The starting design was a 120-residue nanobody directed against a BON domain-containing protein from Nocardiopsis. All structures and outcomes described here were predicted computationally, and none was tested by experiment.

Target sequence: MAGATQGALSDRLIGSKIHRDLAERLGVPEEAVVVESDGGRVRLSSVIPITEEQRSGAIGIAAATRGVVSVSADGLIVDQAPHPAE

Starting nanobody: QVQLQESGGGLVQAGGSLRLSCAASGSSISGYDMDWDRQAPGKQRELVATITSGGSTIYADSVKGRFTISRDNAKNTVYLQMNSLKPEDTAVYYCNAVKMYTPRAFILYWGQGTQVTVSS

This is the structural model for those sequences.
């Protein structure tokens, strides 16, 4: 009972909620983003590129999830915008 | 890649029982942890029950003693037996399959959900 077992169960629930929210709210495909949670420290990484809107939304969703203490999005690959603003 | 389809939801009076099924296709669920989640109107989605690939079970406090999760890997199906239902159990119930890559990193597959409505 003592130790990190509570954190591991909580991390699964955190990651599962984030996964579903990414798909349902942002249209991110099921396998596009891998979620890692370690004591509520969430790292998002993508297997395929996502949009900048999806990246921004994913950070917000993860940060708003109960139990999350930090979010890293360094691993998200973002589609390159083709037109710079003037 | 796993497709999940829930069934067995419906309208039931308080104190009644329902059995939800989650049929999987595309891959065997034997290597997956399987979850039931639910979401009621205006509330956040919450975990109801989990059964690990090894058969260990975990329940939310609000359903402990009333709900039982089980799996039949040969039929590629997961069940949620819900007894002593209360109006607060009213929700859409979702089945999830969790493929763990490490203890901390995974991919999730989920179904479209089945509605459970408990009336007094």
């Amino acid at each position: 009972m003592a130790g990190a077992t509570q954190g591991a169960l909580s991390d699964r629930l955190i990651g599962s909620k984030i996964h579903r929210d990414l798909a349902e709210r942002l249209g991110v495909p099921e396998e596009a983003v891998v979620v890692e949670s370690d004591g509520g420290r969430v790292r998002l990484s993508s297997v395929i590129p996502i949009t900048e809107e999806q990246r921004s939304g994913a950070i917000g969703i993860a940060a708003a999830t109960r139990g999350v203490v930090s979010v890293s999005a360094d691993g998200l690959i973002v589609d390159q915008a083709p037109h710079p603003a003037e | 890649q796993v497709q999940l389809q829930e069934s067995g939801g419906g309208l039931v009076q308080a104190g009644g029982s329902l059995r939800l099924s989650c049929a999987a296709s595309g891959s065997s669920i034997s290597g997956y942890d399987m979850d039931w989640d639910r979401q009621a109107p205006g509330k956040q989605r919450e975990l109801v029950a989990t059964i690990t690939s090894g058969g260990s079970t975990i329940y939310a406090d609000s359903v402990k003693g009333r709900f039982t999760i089980s799996r039949d890997n040969a039929k590629n199906t997961v069940y949620l037996q819900m007894n002593s239902l209360k109006p607060e159990d009213t929700a859409v119930y979702y089945c999830n399959a969790v493929k763990m890559y490490t203890p901390r990193a995974f991919i999730l597959y989920w179904g479209q959900g089945t509605q459970v409505t408990v009336s007094s």

Residues are numbered sequentially along each chain, not by an antibody scheme. The nanobody's CDR3 lay across a helix and a strand of the target. Its Phe106 rested on target Arg12, Gly15 and His19 and made backbone hydrogen bonds with His19 and the strand residue Val35. Binder Arg104, Ala105, Ile107 and Tyr109 followed that strand and the adjoining acidic loop, while Leu108 and framework Trp110 covered the helix around target His19.

Farther along the helix, target Arg12 formed salt bridges with CDR1 Asp33 and Asp35 and touched binder Val98. Binder Leu47 and Ile58 met target Leu13 and Leu9, respectively, and binder Arg45 sat close to the like-charged target Arg20.

Each variant was made from the best design so far, the baseline, and compared with it. Replacements were carried forward only where stated.

## Variant 1

With tyrosine in place of Arg104 and methionine in place of Ala105, the nanobody was predicted to bind less avidly than the baseline. Arg104 had formed a salt bridge with target Glu36, which Ala105 also touched. The variant could not be placed reliably. Lost charge pairing or crowding by methionine may have been responsible.

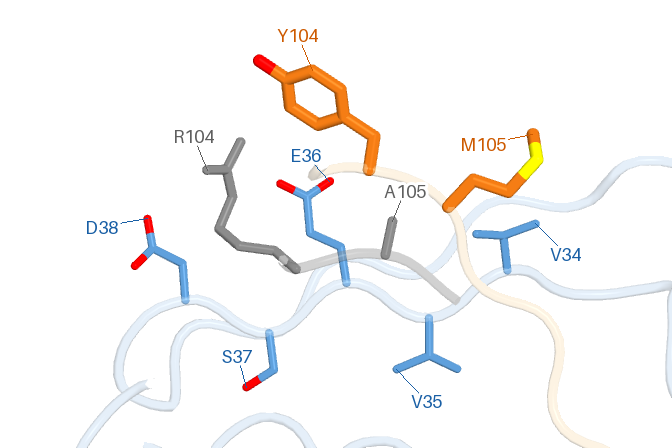
Tyr104 and Met105 laid onto the earlier pose near target Glu36 to Asp38, with old side chains gray, new ones orange and target residues blue, as in all close-ups. These views use one predicted model apiece and draw its polar contacts as dashes; the text counts only contacts that most of the models share.

## Variant 2

The outcome of serine in place of Thr52 and asparagine in place of Arg104 was a predicted gain in binding. Neither residue at CDR2 position 52 held a steady contact. Asn104 gave up the salt bridge but still touched target Glu36 and kept a backbone hydrogen bond to Ser37, while framework Gln44 gained a hydrogen bond to target Arg66. Neither replacement could be credited alone, and both entered the baseline.

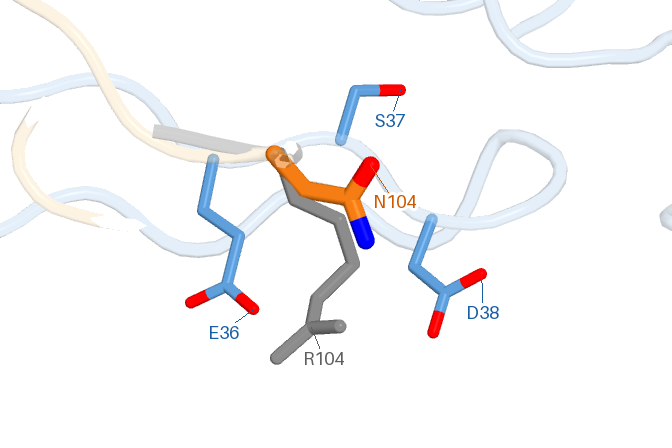
Asparagine in place of Arg104, beside target Glu36, Ser37 and Asp38.

## Variant 3

Methionine in place of Leu108 sent predicted affinity sharply down. Leucine had rested against Ser16 and His19 on the target helix, and the variant had no dependable binding mode. Since both side chains are hydrophobic, the site probably favored leucine's compact, branched shape.

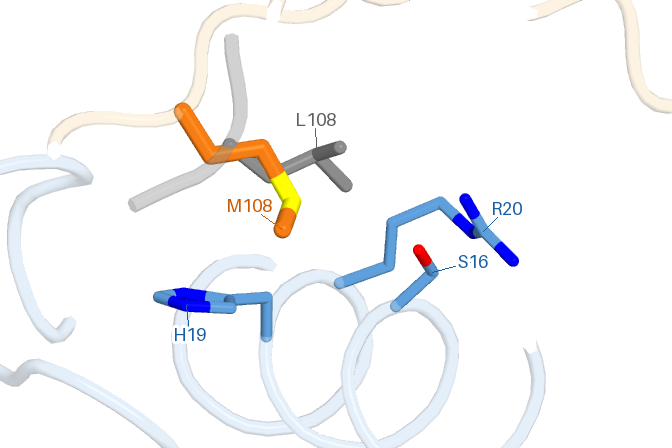
Methionine in place of Leu108, laid onto the earlier pose near target Ser16, His19 and Arg20.

## Variant 4

The variant with isoleucine in place of Tyr101 and arginine in place of Asn104 was expected to bind far less avidly. In the baseline, CDR3 Tyr101 touched target Val34, and Asn104 met Glu36 and Ser37. No reliable complex emerged. The contacts did not explain this, since isoleucine is chemically suited to a valine and arginine to an acidic strand.

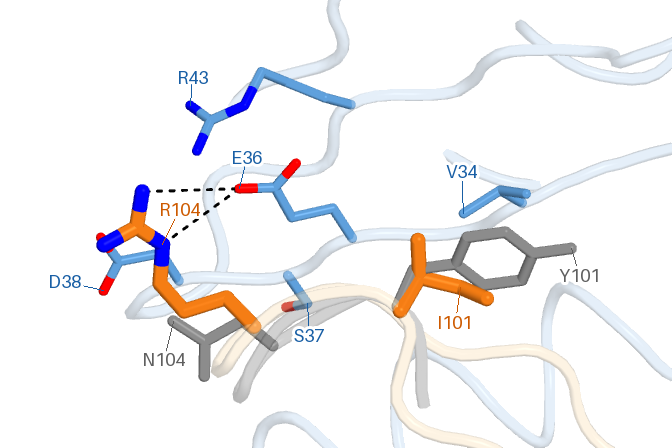
Ile101 and Arg104 in place of tyrosine and asparagine, near target Val34, Glu36 and Asp38.

## Variant 5

Valine in place of Met100, with tryptophan in place of Phe106, brought a large loss of predicted binding. Met100 had only grazed target Arg12, whereas Phe106 lay against Arg12, Gly15, Ser16 and His19. The variant's position was uncertain. Tryptophan may have been too large for the space over Gly15, although valine could also have altered the loop.

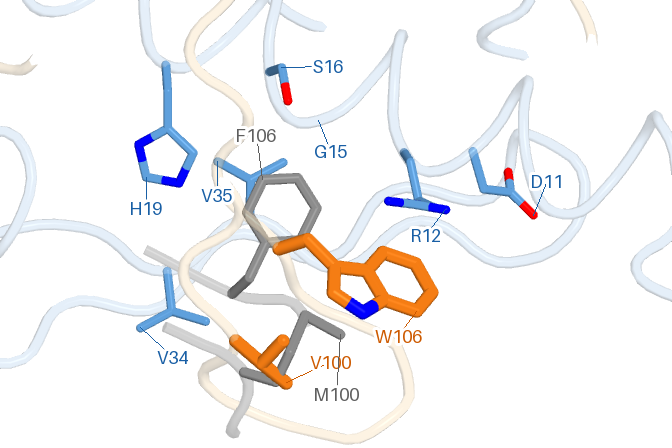
Trp106 and Val100 in place of phenylalanine and methionine, near target Arg12, Gly15 and His19.

## Variant 6

With phenylalanine in place of Ile58 and lysine in place of Tyr109, computed affinity fell steeply. Ile58 had touched target Leu9, and Tyr109 had lain against Glu30 and Glu31, hydrogen bonding to the latter. No trustworthy pose remained. Lysine matched the loop's negative charge, but may have been a poor substitute for the ring, or phenylalanine may have crowded Leu9.

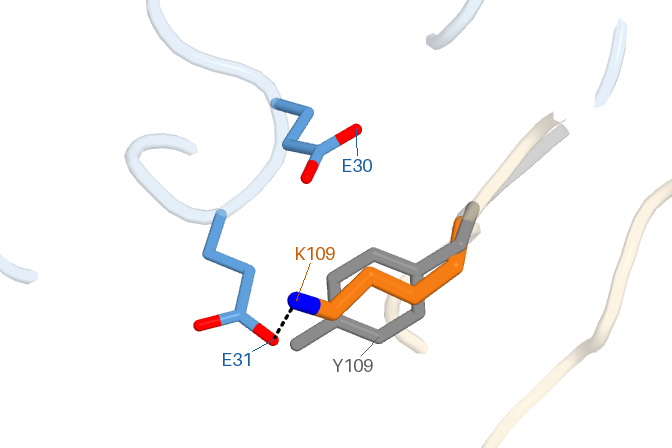
Lysine in place of Tyr109, near target Glu30 and Glu31.

## Variant 7

A nanobody carrying tryptophan in place of Tyr101 and glutamine in place of Phe106 was predicted to bind less avidly. It adopted a different pose, in which neither new residue kept a steady contact. The contact with target Val34 was gone, as were Phe106's packing and backbone hydrogen bonds. Flexible, polar glutamine plausibly could not anchor the loop, though tryptophan may have contributed.

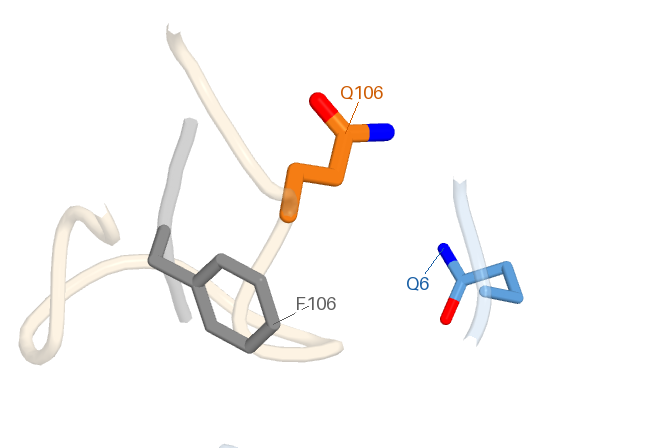
Glutamine in place of Phe106, with the old binder laid onto the new pose and target Gln6 drawn.

## Variant 8

The outcome of arginine in place of Leu108 was a predicted loss of binding. Leucine's fit against target Ser16 and His19 gave way to an uncertain pose. Arginine, like methionine, is long and unbranched near the backbone, and its charge probably also suited a helix bearing Arg12 and Arg20 poorly.

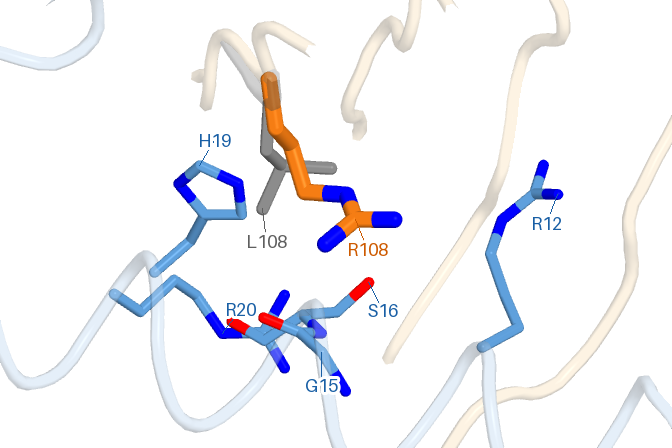
Arginine in place of Leu108, laid onto the earlier pose near target Arg12, Ser16, His19 and Arg20.

## Variant 9

Serine in place of Asn104 and glutamine in place of Ile107 lowered predicted affinity greatly. Asn104 had met target Glu36 and Ser37, and Ile107 had sat among His19, Glu31 and Val34. The variant could not be positioned with confidence. Removing a hydrophobic group between helix and strand was a plausible cause, but the serine was not tested separately.

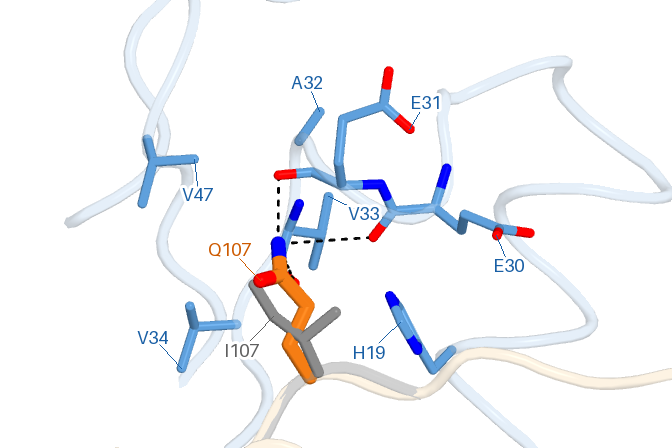
Glutamine in place of Ile107, near target His19, Glu31 and Val34.

## Variant 10

The variant with glycine in place of Ala105 was expected to bind less avidly than the baseline. Alanine had touched target Glu36, but glycine held no steady contact. The pose shifted, and neighboring binder Phe106 lost its packing against target Arg12 and His19 and its hydrogen bond to His19. In this sequence, the extra backbone freedom may have unseated the loop.

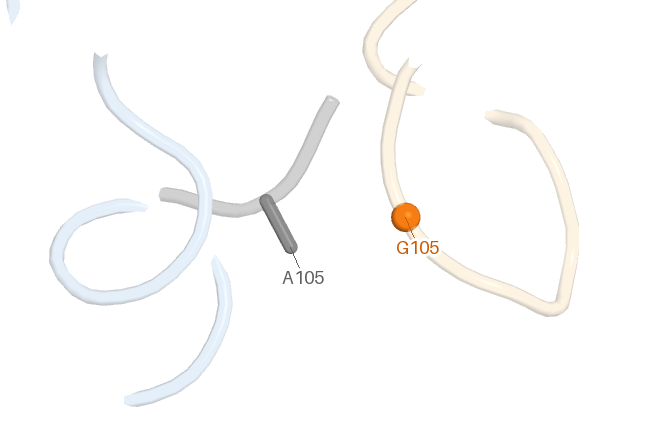
Glycine in place of Ala105, with the old binder laid onto the new pose and no target residue close enough to draw.

## Variant 11

Phenylalanine in place of Asn96, with leucine in place of Phe106, produced a large predicted loss of binding. Asn96, at the base of CDR3, had only brushed target Arg20. No credible pose was obtained. Leucine may have lacked the flat face needed over target Gly15 and His19, and the added bulk at position 96 may have disturbed the loop.

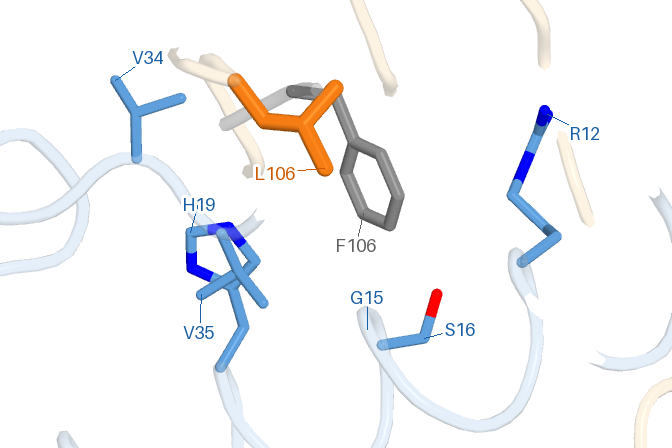
Leucine in place of Phe106, laid onto the earlier pose near target Arg12, Gly15 and His19.

## Variant 12

With isoleucine in place of Tyr101 and glycine in place of Ala105, predicted affinity rose sharply. Ile101 kept the contact with target Val34, Gly105 lightly touched Val34, Val35 and Glu36, and binder Asn104 lost its backbone hydrogen bond to target Ser37. These contacts did not account for the gain. Glycine alone had been unfavorable, so its benefit, if any, depended on isoleucine; perhaps the two smaller residues let the loop settle against the strand. Both entered the baseline.

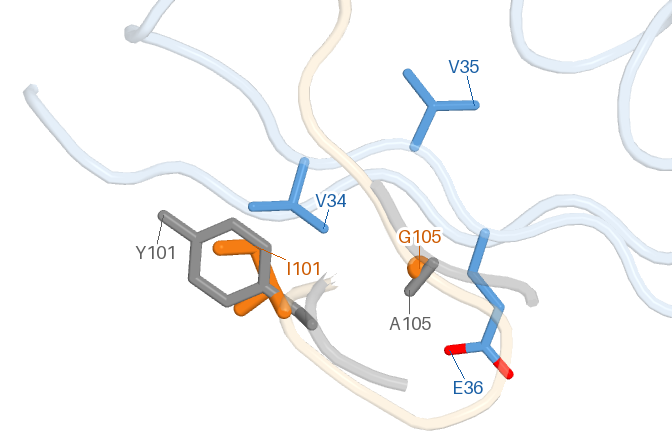
Gly105 and Ile101 in place of alanine and tyrosine, beside target Val34, Val35 and Glu36.

## Variant 13

The variant with glutamine in place of Tyr59 and histidine in place of Phe106 was predicted to bind far less avidly. CDR2 Tyr59 had made only marginal contact with target Leu9, while Phe106 still linked helix and strand. The binding mode became uncertain. A smaller, polar ring may have filled the Phe106 site poorly, though an effect of glutamine could not be excluded.

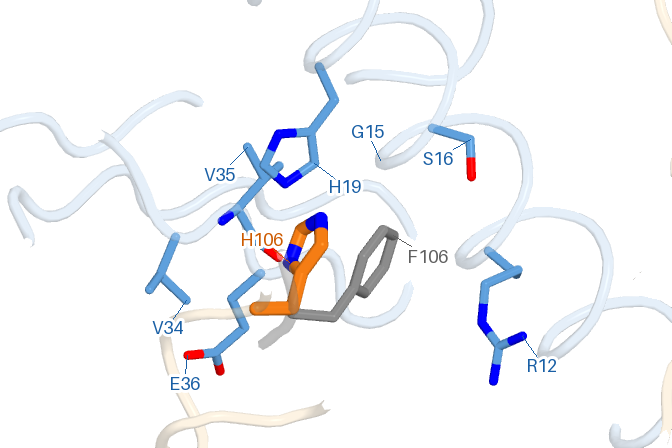
Histidine in place of Phe106, laid onto the earlier pose near target Arg12, Gly15, His19 and Val35.

## Variant 14

The outcome of arginine in place of Asn104 was a predicted gain in binding. Asparagine had touched only target Glu36, whereas arginine also reached Asp38 and formed a salt bridge with it. This design differed from variant 4 only by Gly105, suggesting that glycine allowed the loop to accommodate Ile101 and Arg104 together. Arginine was carried into the baseline.

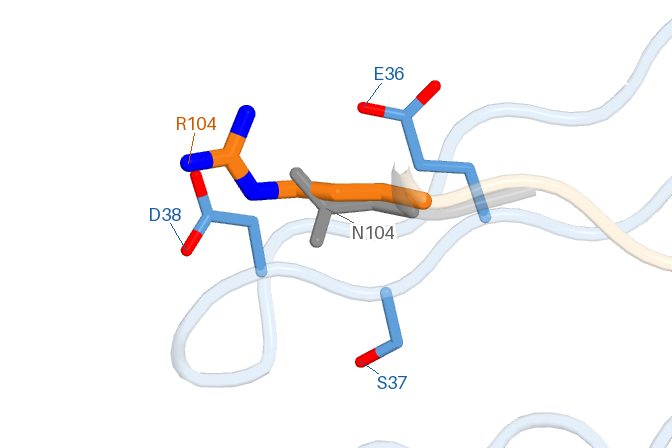
Arginine in place of Asn104, beside target Glu36, Ser37 and Asp38.

## Variant 15

Serine in place of Ile58 left predicted affinity essentially unchanged. Isoleucine had rested on target Thr5 and Leu9, whereas serine only grazed Leu9. Binder Asp35 and Arg45 also lost packing against target Arg12 and Leu13, respectively. This edge of the interface apparently contributed little, and the baseline kept isoleucine.

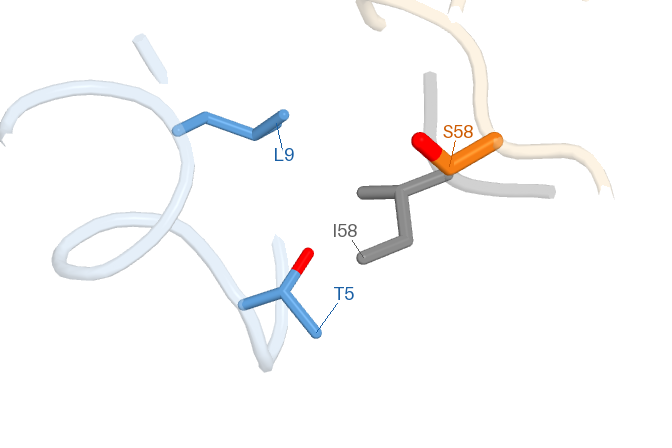
Serine in place of Ile58, near target Thr5 and Leu9.

## Variant 16

With glutamine in place of Val98 and tyrosine in place of Arg104, the nanobody was expected to bind far less avidly. Val98 had touched target Arg12, and Arg104 had paired with Asp38. The variant took a different pose, with Gln98 hydrogen bonded to target Lys17 and Tyr104 lacking any steady partner. The new bond apparently did not make up for the lost contacts.

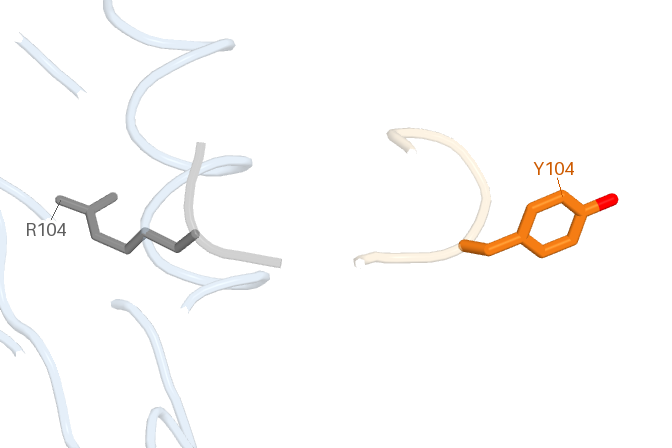
Tyrosine in place of Arg104, with the old binder laid onto the new pose and no target residue close enough to draw.

## Variant 17

Lysine in place of Arg104, with alanine in place of Leu108, led to a large loss of predicted binding. The model gave no reliable arrangement. Lysine kept the positive charge that had faced target Glu36 and Asp38, whereas alanine removed most of the side chain covering Ser16 and His19. Earlier results at position 108 made alanine the likelier cause, without isolating it.

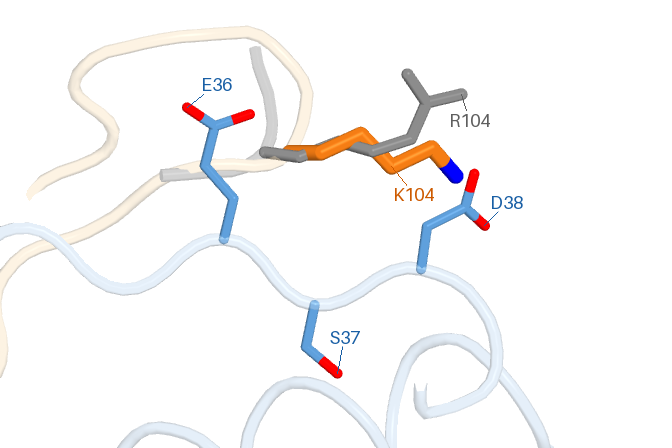
Lysine in place of Arg104, near target Glu36, Ser37 and Asp38.

## Variant 18

With alanine in place of Ile58 and valine in place of Phe106, computed affinity dropped steeply. Ile58 had touched target Thr5 and Leu9, and Phe106 had covered the helix from Arg12 to His19. No dependable pose was found. Because position 58 had tolerated serine, the loss of the aromatic ring was the more probable cause.

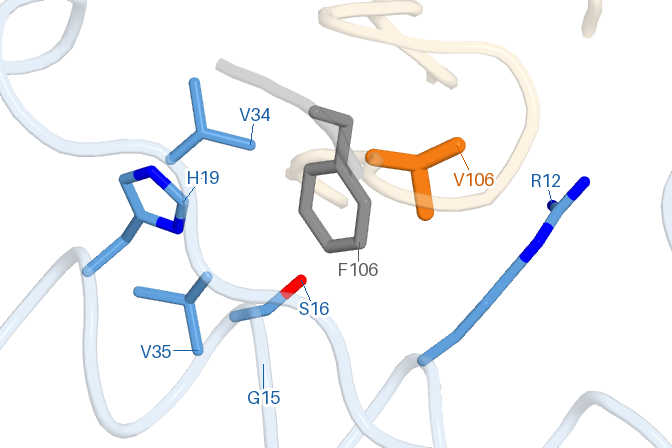
Valine in place of Phe106, near target Arg12, Gly15, His19 and Val35.

## Final design and target preferences

Variant 14 was the best design overall, with a confidently modelled interface and far better predicted binding than the start. It carried serine in place of Thr52, isoleucine in place of Tyr101 and glycine in place of Ala105. Arg104 was restored and now paired with target Asp38 rather than Glu36.

Final sequence: QVQLQESGGGLVQAGGSLRLSCAASGSSISGYDMDWDRQAPGKQRELVATISSGGSTIYADSVKGRFTISRDNAKNTVYLQMNSLKPEDTAVYYCNAVKMITPRGFILYWGQGTQVTVSS

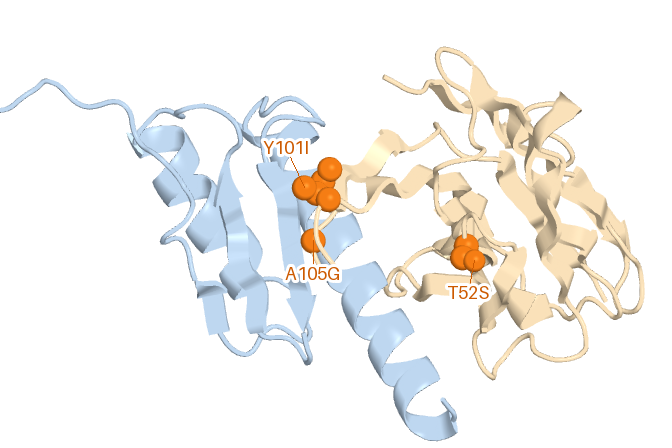
The final complex, with the target pale blue, the binder pale orange and side chains that differ from the start as orange spheres.

The predictions favored a CDR3 that spanned the target's helix and strand, with phenylalanine at 106 over Gly15 and His19 and leucine at 108 against Ser16 and His19. Every variant that altered either position fared worse, although Phe106 was never changed alone. Along the strand, they favored isoleucine at 101 against target Val34 combined with glycine at 105 and, in that setting, arginine at 104 facing Glu36 and Asp38.

Other retained contacts were less directly tested. Binder Asp33 and Asp35 supplied negative charge for target Arg12, Val98 and Ile107 gave hydrophobic cover to Arg12 and Val34, Tyr109 hydrogen bonded to Glu31, and Trp110 covered the helix around His19. Binder position 58 tolerated a small polar residue.

The predictions argued against larger, smaller or polar substitutes for Phe106, against long or charged side chains at 108, and against glycine at 105 while Tyr101 remained. They favored choosing positions 101, 104 and 105 together, since replacements that were unfavorable in one version of the loop were favored in another.